# Minibinder mutations against an A28 family acid protease

The target was an A28 family acid protease from unclassified Formosa.

Target sequence: MTNKHSIEKILTENNFHKTKLHFTSSNHYKLIAKINGVKGWFILDTGASTTFVAKDLSKKYKLDYKETTIKAKGAGPEHIDANLSKNNRINLGKWQWKNCIIALIDLSPINTAFEAVNLAAVDVIIGADVLKNGSAVIDYDKNYLYMK

Starting minibinder sequence: MRRRWRRMLRAASRFAEAIKELRERKGPYDTDEELKELIDEALRRTDASPPFRRRVRRNEDMILRLLRAARDSGNIDDHLAAIVFILFLSPAQ

The predicted pose of the binder on its target:
């Protein structure tokens, strides 16, 4: 190493955990992460205020919820109601957040439209709640997410 | 961060509503050239900001694919929701 003051060295010395980001041809960042121990490819979206999962994947990710409707300002020309799941665990590499709340949103109409034009379905969006909790630093040059 | 998200969602929603109205009032838009004109007119009608216009341009190919599919399906609301979602997820510039 020829650089004595790298961003990675400073962050690592300050207990940040590094996760690789993958920039897709769809202009999104994706990463491998876990919800309740279940691995998946998740979209990272710094503009989303909350983390959410497609409702039809609630059983896959072990997300229990009540039929309580919470209005979430999501995608689409209409407001999307969301169910909330409590007491979940999210892992980004070695970084972990316990007892977090995850929103469940019906993405079926959107994913059906994506399928019709050969775009990949959207399953999970990691939003600002997770990023803020972990004091996120994003290295867009080297495509790393740092969380502590 | 909530204000930027809400501003983007509002811009994308107004754009999608303008597309729906234009298609109902002036349609049909059948060729790729006509669909590009539809996008341009929707941007003008909503007085879209330069950052939002750039966001639409970056995603124009995907938007065109969704609008073509909507033309054939008869269910434009789902395709408009998908367009808004793509514009929402596009990275900020």

All structures and outcomes described here came from computational prediction and assessment of the interface, not from measurement.

## L66E+F85M

The double mutant L66E+F85M was disfavored by the calculation relative to the starting design, which remained the current lead. It put a charge in place of a leucine on binder helix 3 and a flexible thioether in place of an aromatic ring on helix 4. Neither design could be placed reliably on the target, so contacts could not explain the result.

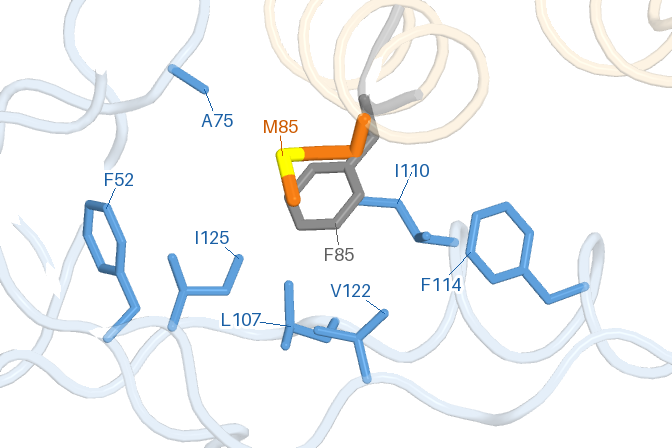
The F85M site near target Phe52, Ile110, Phe114 and Ile125, with the old side chain in gray, the new one in orange and target residues in blue. Each close-up shows one of several predicted models, with close polar atoms joined by dashes; the discussion ignores those that don't recur across predictions.

## L89I

L89I, on helix 4, made little difference to the calculation. Whereas the starting design had no dependable placement, the mutant was modelled with Ile89 against the hydrophobic target residues Phe52 and Ile125. That packing brought no clear advantage, and leucine stayed.

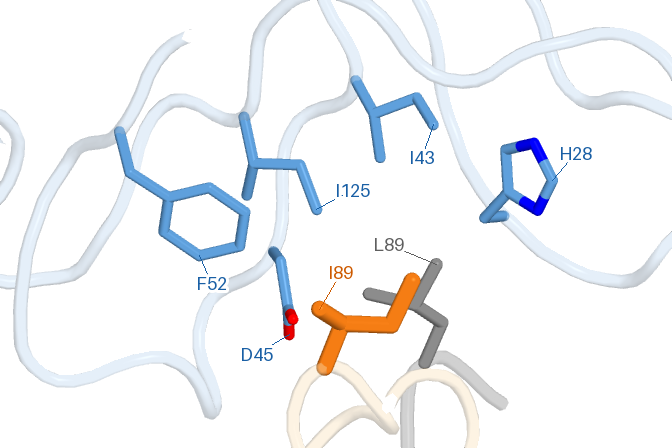
L89I among target His28, Ile43, Asp45, Phe52 and Ile125.

## L66F

The calculation favored L66F, and this mutant became the current lead. The new ring on binder helix 3 lay against Ala113, Phe114 and Val117, a nonpolar face of a target helix. Phenylalanine plausibly covered this surface more fully than leucine, although the starting model was too uncertain for a direct comparison.

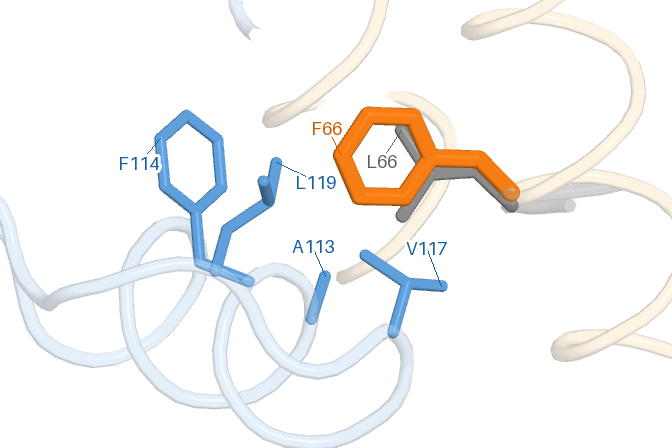
L66F beside target Ala113, Phe114, Val117 and Leu119.

## A92S

A92S was neither favored nor disfavored, and it was not kept. The binder shifted on the target, but neither alanine nor serine at this loop position made a persistent contact, leaving the added hydroxyl without an evident target partner.

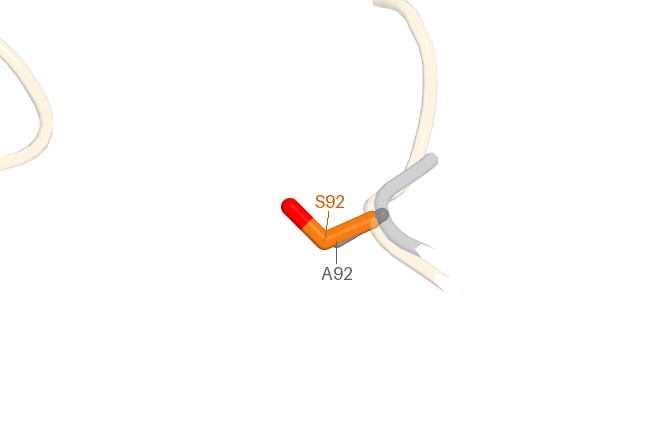
A92S, with no target residue near enough to be drawn.

## M62L+D78N

Together, M62L+D78N were favored by the calculation, and both were carried forward. On helix 3, Met62 had rested on target Leu119, whereas Leu62 met the target's Ser26 and Asn27. The binder shifted, and its His79 lost its packing against target Ala113. On helix 4, Asn78 lay against target Pro109 as aspartate had. A neutral amide may have suited that nonpolar neighbor better than a charge, but neither mutation was tested alone.

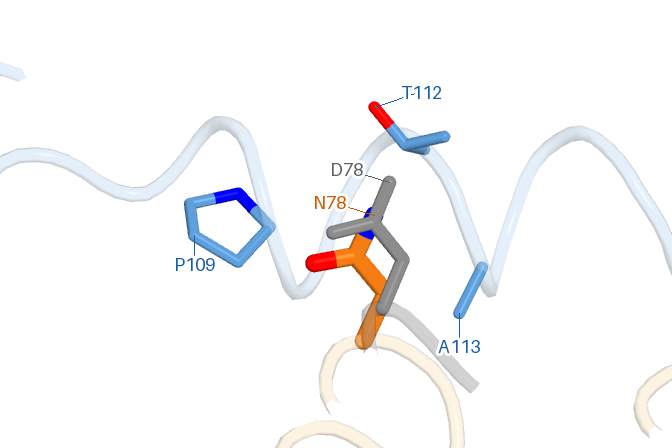
The D78N site with target Pro109, Thr112 and Ala113.

## R65L

With R65L, the calculated outcome was essentially unchanged. Arg65 on helix 3 had both packed against target Val117 and donated a hydrogen bond to its backbone. Leucine preserved only the packing, which suggested that the hydrogen bond was dispensable. The current lead retained arginine.

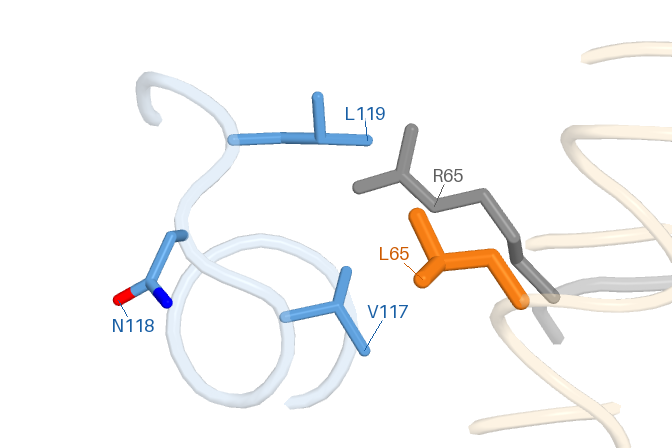
R65L next to target Val117, Asn118 and Leu119.

## H79Q

H79Q was favored by the calculation and joined the current lead. Histidine and glutamine at this helix 4 position each only grazed target Ala113, so the contacts did not account for the gain.

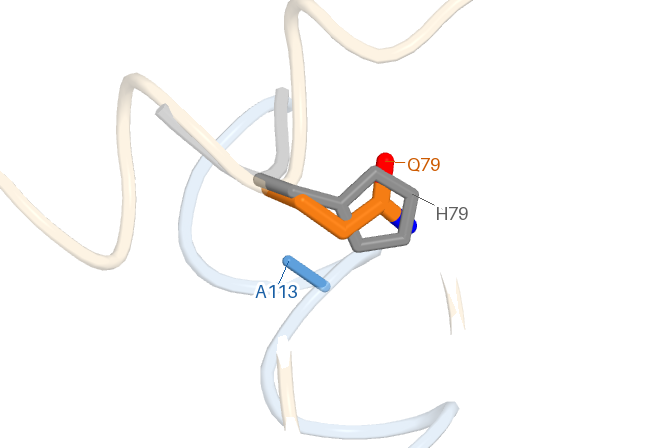
H79Q alongside target Ala113.

## W5R

The calculation favored W5R, on helix 1, and the mutation was adopted. Tryptophan had merely brushed target Gly47 and Ser49. Arginine formed a salt bridge with target Asp45, and it both packed against Gly47 and hydrogen-bonded to its backbone. A long, cationic donor appeared well matched to this loop's carboxylate and backbone oxygen.

The binder also moved, bringing its Phe66 against target Leu119, Phe85 against target Ile43 and Phe88 against target Ala75. Some of the benefit may have come from this wider packing.

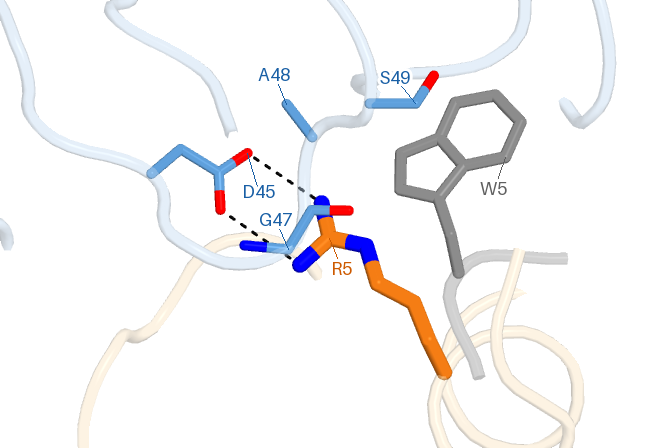
W5R at target Asp45, Gly47, Ala48 and Ser49.

## A81F

A81F was disfavored by the calculation and set aside. Ala81 on helix 4 had lightly touched target Pro109 and Ile110. Phenylalanine packed against Pro109, but binder Phe85, a helical turn away, lost contact with target Ile43. The larger ring may have kept the helix from seating as closely.

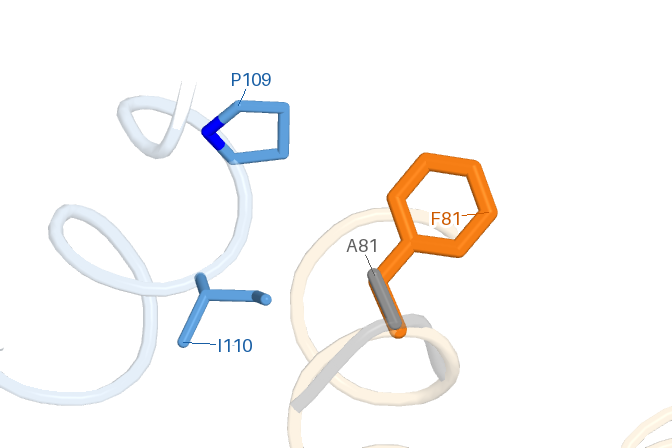
A81F facing target Pro109 and Ile110.

## R58Y

The R58Y mutant came out about level with the current lead and was not retained. Tyrosine on helix 3 rested against target Asn27, which arginine had scarcely reached, while binder Phe66 parted from target Leu119. These changes may have offset each other, or both may have mattered little.

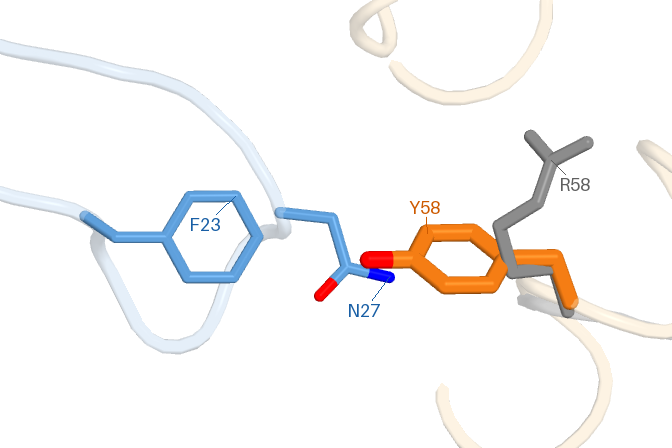
R58Y near target Phe23 and Asn27.

## R65F

R65F was strongly disfavored by the calculation, and Arg65 stayed. Arginine had packed against target Val117 and hydrogen-bonded to its backbone, but the mutant could not be positioned with confidence. Since leucine had been tolerated, loss of the hydrogen bond alone was an unlikely cause. The site more plausibly accepted an aliphatic chain better than a broad, rigid ring.

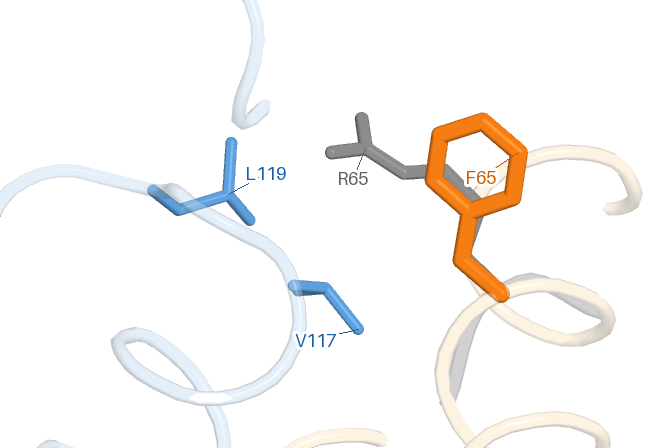
R65F with target Val117 and Leu119.

## A81V+P91K

The calculation disfavored A81V+P91K, and neither mutation was kept. Val81 made fuller contact with target Pro109 and Ile110 than alanine had. In the binder's terminal loop, however, Pro91 had lain against target His28 and Tyr29, whereas lysine only skimmed Asn27.

Binder Gln79 gained packing against target Ala113, but binder Arg6 approached the like-charged target Lys73, and the Phe66, Phe85 and Phe88 contacts gained with W5R disappeared. Added bulk at position 81, removal of proline from an aromatic surface, or both could have been responsible.

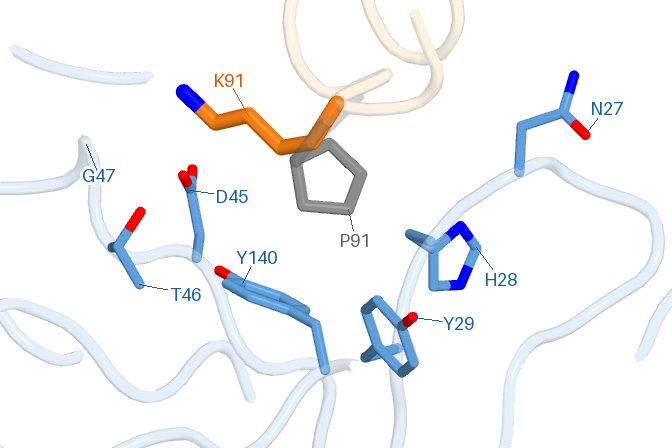
The P91K site with target residues including Asn27, His28 and Tyr29.

## L9M+L89I

L9M+L89I was favored by the calculation and became the current lead. On helix 1, Met9 kept leucine's contacts with target Gly76 and Pro77 but not with Glu78. Leu89 had packed against target Asp45, and isoleucine reached His28 and Ile43 as well. Binder Phe66 lost contact with target Leu119, which therefore seemed inessential.

The β-branched isoleucine may have fitted the target's strands better. However, L89I alone had been neutral in the starting design, so the gain could have reflected Met9, the intervening mutations' effect on the site, or the pair together.

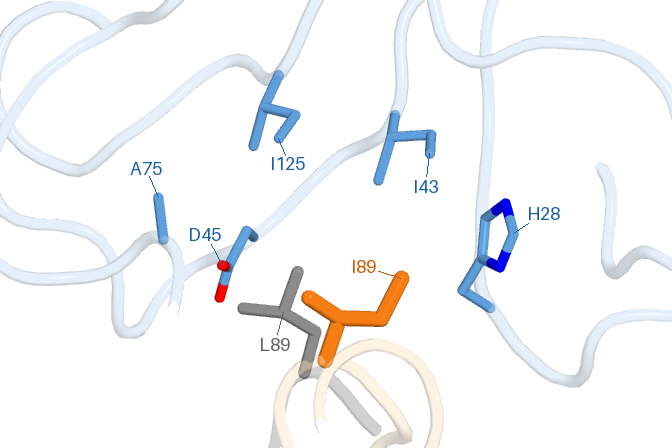
The L89I site amid target His28, Ile43, Asp45, Ala75 and Ile125.

## I86M+P91F

The pair I86M+P91F was disfavored by the calculation and dropped. Ile86 on helix 4 had packed against target Phe114, while methionine met His28 instead. Pro91 had rested on target Phe23 and Tyr29, but phenylalanine found no stable partner. Target Gly74 also lost its backbone hydrogen bond from binder Arg5 and its packing with Phe88, and binder Ile89 left target Ile43. Proline's compact shape may have mattered more than hydrophobicity, although its replacement was never tested alone.

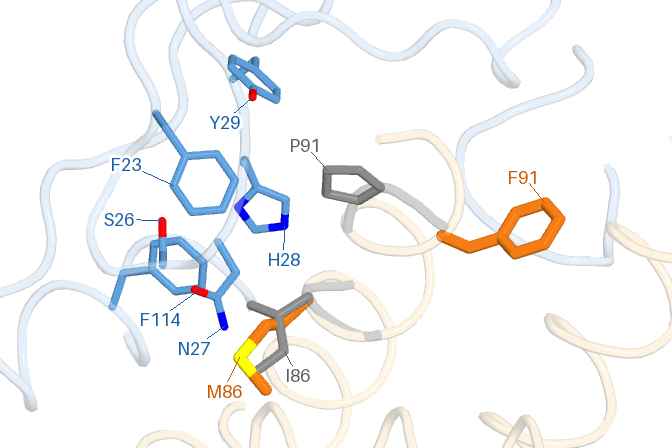
I86M+P91F with target Phe23, His28, Tyr29 and Phe114.

## L62V+F66W

The calculation heavily disfavored L62V+F66W, leaving the current lead unchanged. Leu62 had contacted target Ser26 and Asn27, and Phe66 had covered target Ala113, Phe114 and Val117, but the mutant had no reliable placement. Valine may have been too short or tryptophan too large; their effects could not be separated.

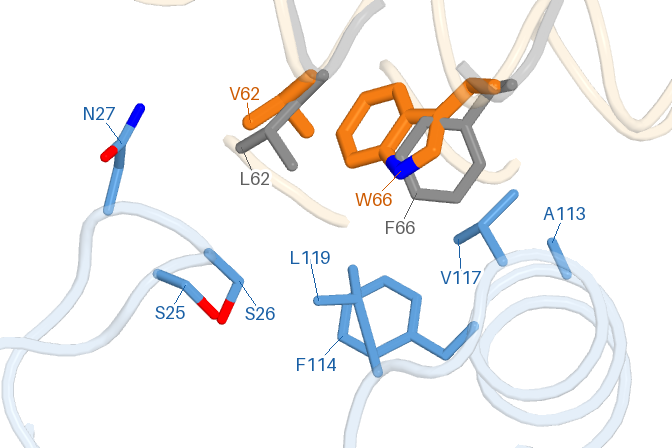
L62V+F66W laid onto the earlier design's pose, near target Ser26, Asn27, Ala113, Phe114 and Val117.

## The final design

The best design overall carried W5R+L9M+M62L+L66F+D78N+H79Q+L89I. The calculation strongly favored it over the start, and its interface was predicted with confidence.

Final sequence: MRRRRRRMMRAASRFAEAIKELRERKGPYDTDEELKELIDEALRRTDASPPFRRRVRRNEDLILRFLRAARDSGNIDNQLAAIVFILFISPAQ

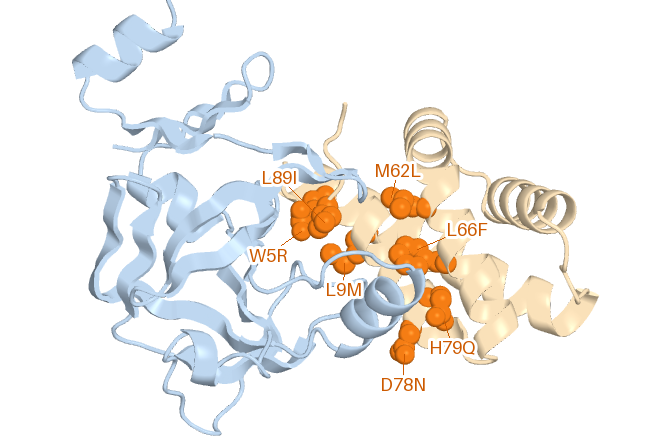
The final complex, with the target in pale blue, the binder in pale orange and side chains that differ from the start as orange spheres.

## What this target wanted from a binder

The predictions favored a largely hydrophobic face on binder helix 4. Phe85 sat among target Ile43, Ile110, Phe114, Val122 and Ile125, with Ala82 and Ile86 also against Phe114, and Ile89 against His28, Ile43 and Asp45. Neutral Asn78 met target Pro109 and Thr112, while Gln79 was preferred to histidine for no evident structural reason.

On helix 3, the favored arrangement placed Phe66 on the target's nonpolar helix, Leu62 against target Ser26 and Asn27, and arginine or leucine at position 65. Elsewhere, nonpolar Met9, Val84 and Phe88 covered the target loop from Gly74 to Pro77, and Pro91 rested on target Phe23 and Tyr29.

The clearest polar preference was for arginine at binder position 5, paired with target Asp45 and the backbone of Gly47 and Gly74. Binder Asn59 added a hydrogen bond to target Asn27. Binder Arg6 remained near target Lys73, a possible repulsion that was not tested.

The predictions argued against phenylalanine at binder position 81 and especially at 65. Less certainly, because the evidence came from double mutants, they argued against replacing Phe85, Ile86 or Pro91, shortening Leu62, enlarging Ala81 to valine, or putting glutamate or tryptophan at position 66.